Engineer: The target is a CheY-like receiver domain from Parafilimonas: MPVFKKALFVDDDVIAINISERLLTFNGFAEEVVAKTDGEQAKAFLLHNKADLPDIIFVDLYMSIMSGVEFIKWLNTWQAKENLHVPVYVLSSSMSIDDFNLVSKHQISGYIVKPLTSGHLKEITTKHANKLHHFLKLY

The starting binder is a nanobody: DVQLVESGGGVVQPGGSLRLSCVASGYTSGINMMGWYRQAPGKEREKVAHIFSLGSKLYADSAKGRFTISRDESKNTVYLQMNSLRPEDTAAYYCRADVDLGGPNYWGQGTLVTVSS

Which site are we looking at?

Analyst: A surface of the target that spans the helix around Phe100, the strand from Gly110 to Val113, the helix from His120 to Lys127, and neighbouring loops. Numbering runs sequentially along each chain, with no antibody scheme. All structures here are predictions, and each edit's effect is inferred from the modelled interface rather than measured.

Engineer: What does F52L do in the nanobody's CDR2?

Analyst: The starting design has no reliable pose, so Phe52 has no contacts to name. The mutant is predicted to bind worse. Its placement is also uncertain, which leaves the loss unexplained.

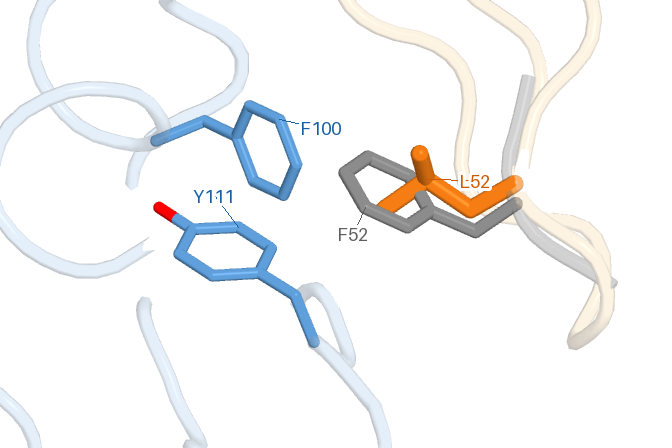
F52L beside target Phe100 and Tyr111, with the old side chain gray, the new one orange and target residues blue. The close-ups each come from a single predicted structure, whose polar contacts are dashed; the description keeps to bonds found in a majority of the models.

Engineer: And G103T, in CDR3?

Analyst: Gly103 likewise has no known partner. Predicted binding is worse with threonine, and no clear pose emerges. A branched side chain may restrict the loop, but no contacts support that.

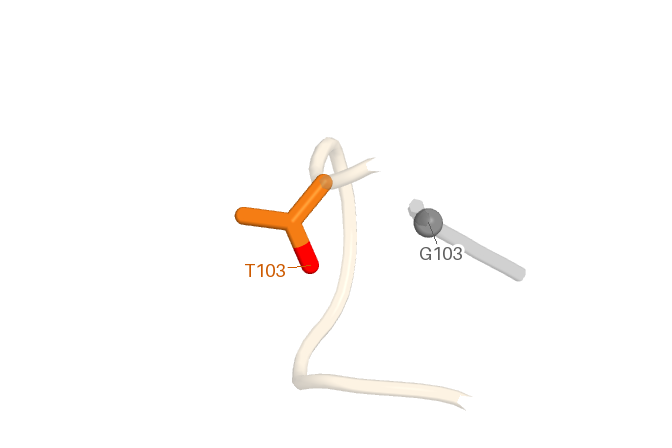
G103T, with the old binder laid onto the new pose and no target residue close enough to draw.

Engineer: What about L101F in the same loop?

Analyst: Leu101's contacts are unknown at this point. This mutant is also predicted to bind worse. It remains poorly placed, so the effect of the ring is unclear, and the start is still the running best.

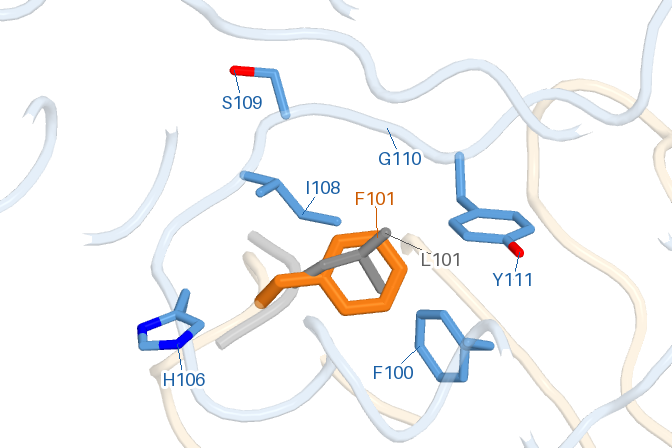
L101F with target Phe100, His106 and Ile108 through Tyr111.

Engineer: N32D puts a negative charge in CDR1. What follows?

Analyst: Asn32 has no assignable contacts. With aspartate, the nanobody is predicted to bind better, and this becomes the running best. A defined pose appears, with Asp32 forming a salt bridge to target Lys127. That charge pair probably helps fix the binder's orientation.

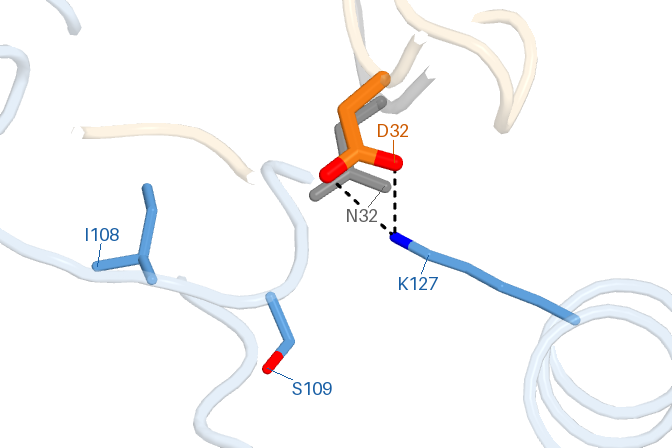
N32D with target Ile108, Ser109 and Lys127.

Engineer: How does D32T compare?

Analyst: It replaces the aspartate paired with target Lys127, and is predicted to bind worse. The pose becomes uncertain again. Threonine can form hydrogen bonds but is neutral like asparagine, suggesting that polarity alone is insufficient.

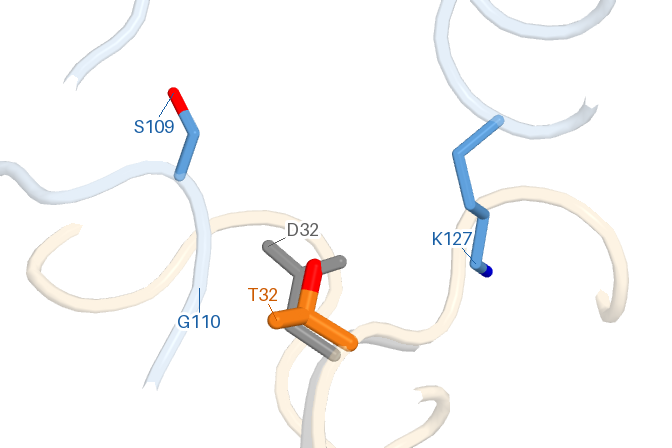
D32T with target Ser109, Gly110 and Lys127.

Engineer: What happens with L58N in CDR2?

Analyst: Leu58 rests against target Met95, Ser96, Ile97, Phe100 and Tyr111. The mutant is predicted to bind far worse, with no dependable pose. Asparagine is similar in size, but burying its polar amide in this largely hydrophobic patch is probably costly.

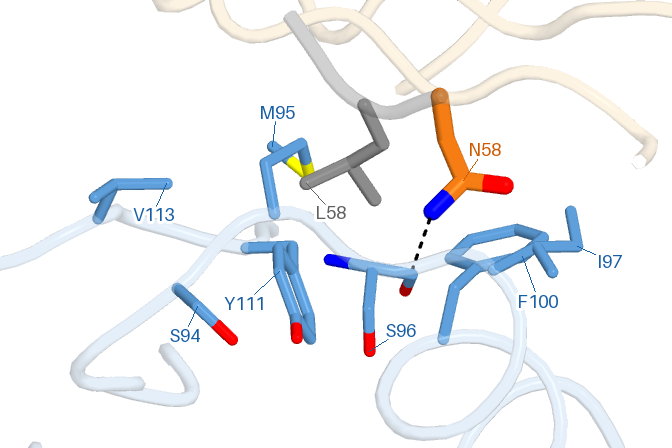
L58N with target Met95, Ile97, Phe100 and Tyr111.

Engineer: And L101W?

Analyst: In the running best, Leu101 lies against target Ile108 and Gly110, and shares a backbone hydrogen bond with Ile108. Tryptophan makes predicted binding worse, and the pose is no longer clear. As with phenylalanine, the ring may be too bulky to lie so close to the target's backbone.

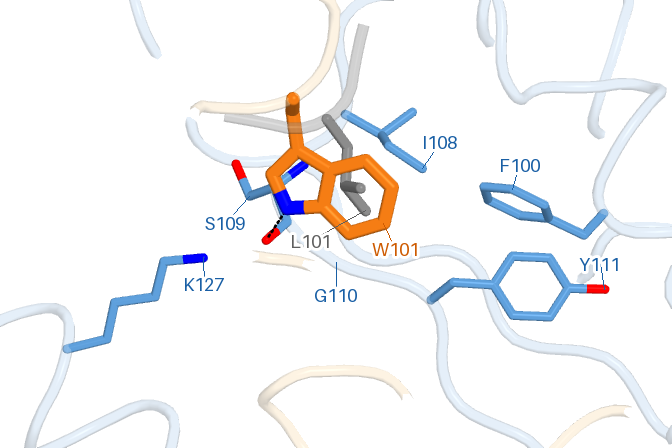
L101W with target Phe100, Ile108, Gly110 and Lys127.

Engineer: What does G103R change?

Analyst: Gly103 only grazes target Gln107. The prediction is for worse binding. Arg103 finds no lasting partner, so, like threonine, it may cost the loop glycine's freedom while offering little in return.

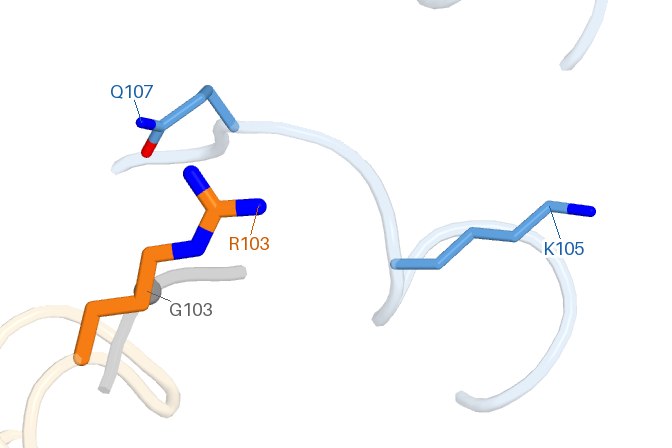
G103R with target Lys105 and Gln107.

Engineer: How does L58R fare?

Analyst: It removes the leucine from the target patch around Met95, Ile97 and Phe100. Far worse binding is predicted, and the binder has no settled position. A long, charged side chain probably cannot shed its water favorably there.

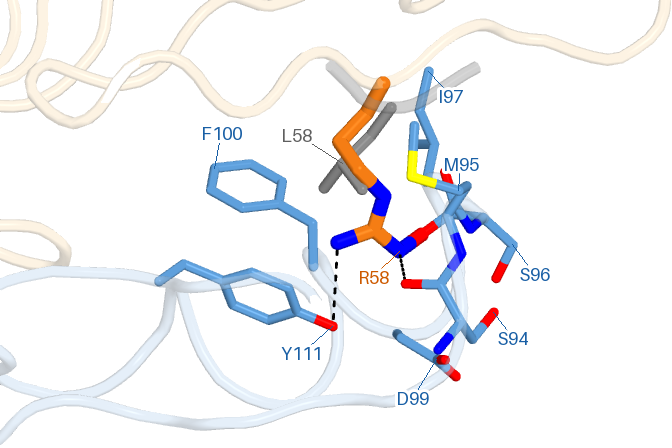
L58R with target Met95, Ile97, Asp99 and Phe100.

Engineer: What about F52M?

Analyst: Phe52 now sits against target Phe100 and Tyr111. The mutant is predicted to bind about as well, so the running best keeps phenylalanine. Met52 reaches only Phe100, and binder Leu58 loses touch with target Ser96. Flexible methionine may preserve enough packing, though why leucine fared worse in the starting design is unclear.

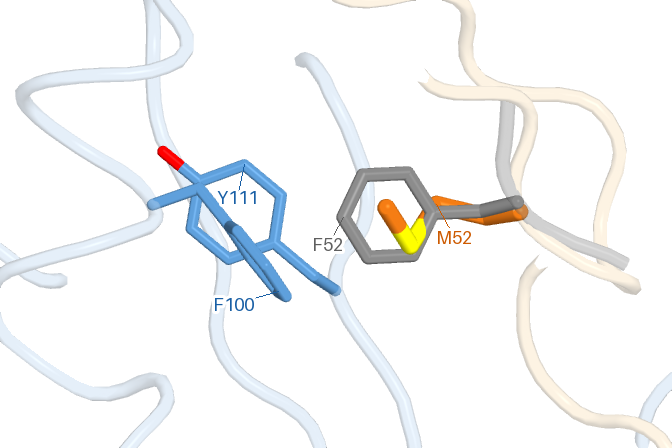
F52M with target Phe100 and Tyr111.

Engineer: D32E lengthens the acid by one carbon. With what effect?

Analyst: Asp32 is paired with target Lys127. Glutamate is predicted to bind better, and takes over as the running best. The salt bridge has the same partner, so the contacts alone don't explain the gain. Extra reach may allow a more relaxed geometry.

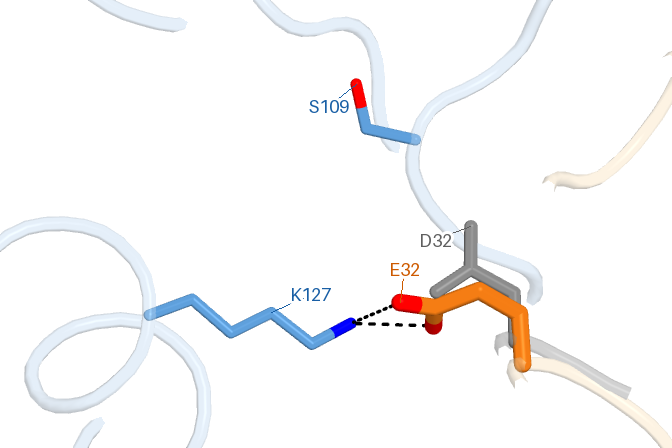
D32E with target Ser109 and Lys127.

Engineer: And L58F?

Analyst: Leu58 still covers target Met95, Ser96, Ile97, Phe100 and Tyr111. With phenylalanine, predicted binding is far worse and no trustworthy pose remains. Being hydrophobic is apparently not enough, and the rigid ring may simply not fit.

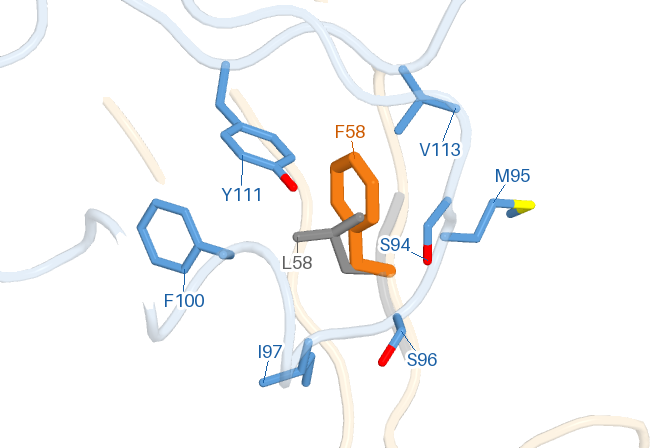
L58F laid onto the earlier design's pose, with target Met95, Ile97, Phe100 and Tyr111.

Engineer: What comes of L101Q?

Analyst: The leucine contacts target Ile108 and Gly110. This mutant is predicted to bind far worse, and cannot be placed with confidence. Glutamine probably gives up the nonpolar contact with Ile108. Together with the aromatic edits, that suggests a need for a moderately sized hydrophobic group.

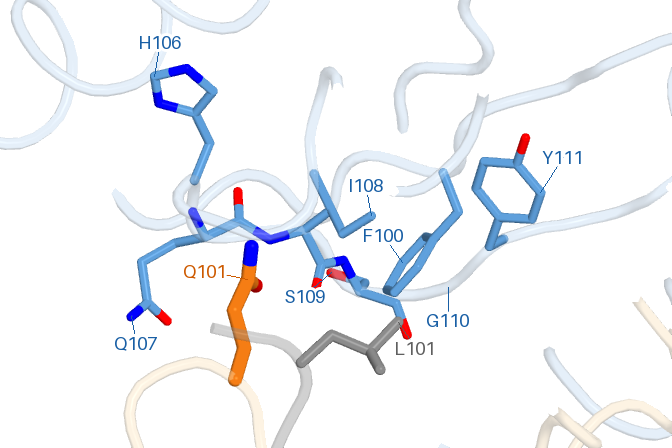
L101Q laid onto the earlier design's pose, with target Phe100, Ile108 and Gly110.

Engineer: L58I moves the side chain's branch point. How does that turn out?

Analyst: Leucine spans the same five target residues as before. The mutant is predicted to bind better and becomes the running best. Ile58 keeps Met95, Ile97 and Phe100 but leaves Ser96 and Tyr111, while binder His50 loses contact with Phe100. Lost contacts don't explain a gain. Isoleucine may fit more snugly, or its branching near the backbone may steady the binder's strand.

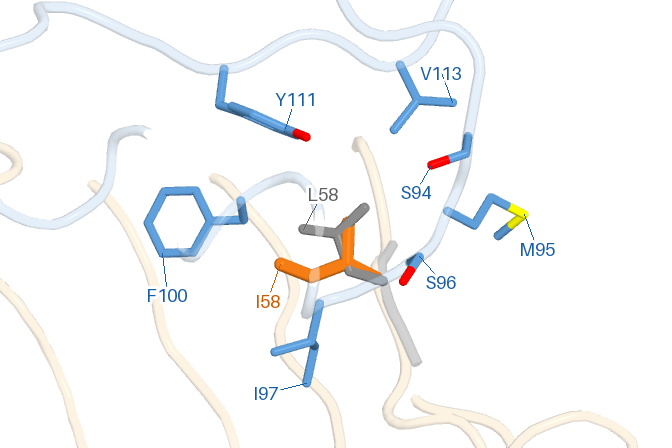
L58I with target Met95, Ser96, Ile97, Phe100 and Tyr111.

Engineer: What does E32D do on this background?

Analyst: Glu32 forms the salt bridge to target Lys127. Going back to aspartate is predicted to make binding worse. The bridge survives, so the preference again seems to reflect reach, and it holds with either leucine or isoleucine at binder position 58.

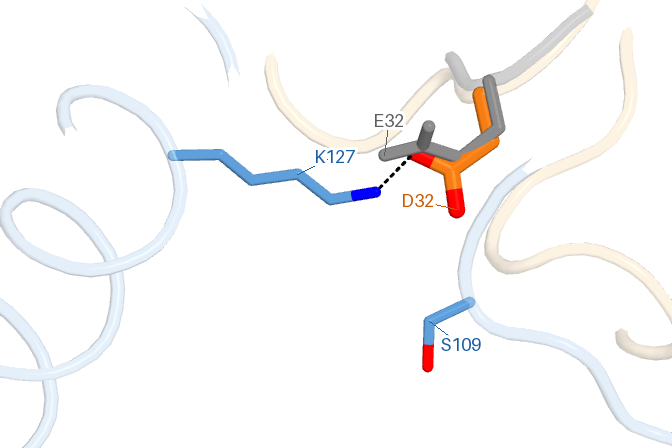
E32D with target Ser109 and Lys127.

Engineer: And E32M?

Analyst: That replaces Lys127's glutamate partner with a neutral chain of similar length. Predicted binding is far worse, and the pose becomes unreliable. Length seems useful only when it delivers a negative charge, and Glu32 stays.

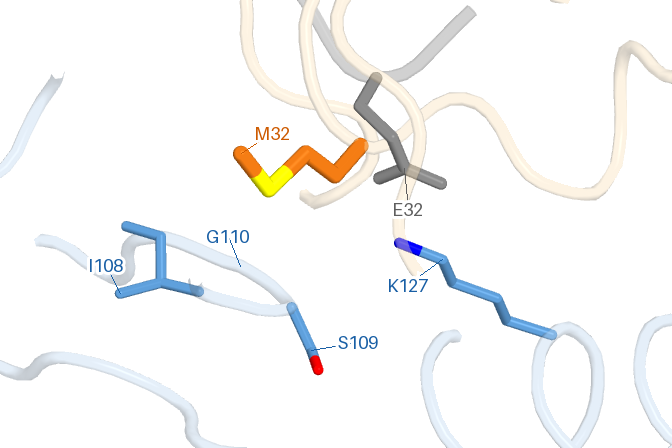
E32M with target Ile108, Ser109, Gly110 and Lys127.

Engineer: What about H50L in CDR2?

Analyst: His50 touches target Ile97. This mutant is predicted to bind far better, making it the running best. Leu50 lies against target Phe100 instead, and the binder's framework Lys47 gains contact with that ring too. Replacing a polar imidazole with leucine probably gives Phe100 a more complete nonpolar surround.

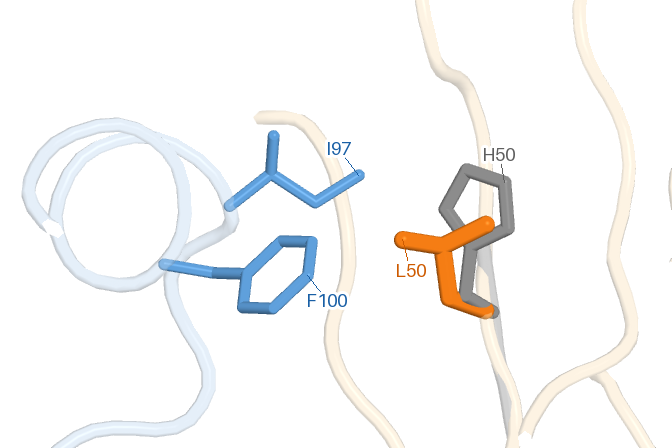
H50L with target Ile97 and Phe100.

Engineer: Where does that leave the design?

Analyst: The overall best carries N32E/H50L/L58I. It is predicted to bind far better than the start, with a confidently modelled interface.

Its sequence is: DVQLVESGGGVVQPGGSLRLSCVASGYTSGIEMMGWYRQAPGKEREKVALIFSLGSKIYADSAKGRFTISRDESKNTVYLQMNSLRPEDTAAYYCRADVDLGGPNYWGQGTLVTVSS

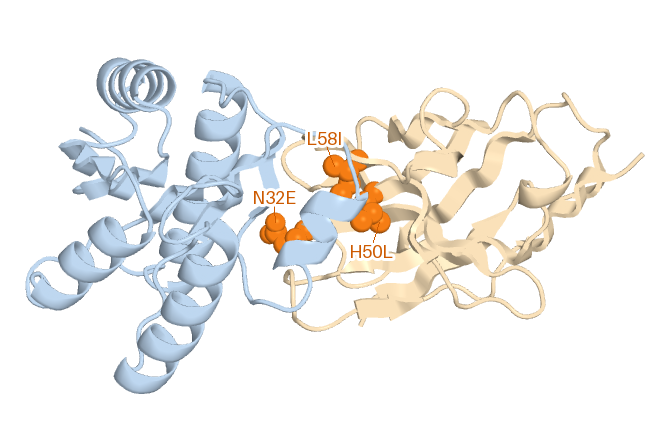
The final complex, with the target pale blue, the binder pale orange and side chains that differ from the start as orange spheres.

Engineer: So what does this target want from a binder?

Analyst: The predictions favor hydrophobic cover for target Phe100, supplied by binder Met33, Lys47, Leu50, Phe52 and Ile58. Position 50 does better with leucine than histidine, and 52 accepts phenylalanine or methionine. Position 58, which also meets target Met95 and Ile97, prefers a compact aliphatic chain, especially isoleucine. The predictions also favor an acid at 32, preferably glutamate, for target Lys127, and leucine at 101 against target Ile108 and Gly110.

Other modelled contacts go untested. Binder Leu54 nestles among target Tyr89, Ile112, Glu123 and Ile124, Ser56 hydrogen-bonds to the backbone of target Val113, and Tyr59 makes backbone hydrogen bonds with target Met95 and Ile97. Binder Lys75 pairs with target Glu123, while binder Asp61 sits near target Asp98, a possible repulsion.

On these predictions, avoid neutral residues at binder position 32, polar, charged or aromatic ones at 58, and rings or a polar amide at 101. At 103, glycine is favored over both threonine and arginine.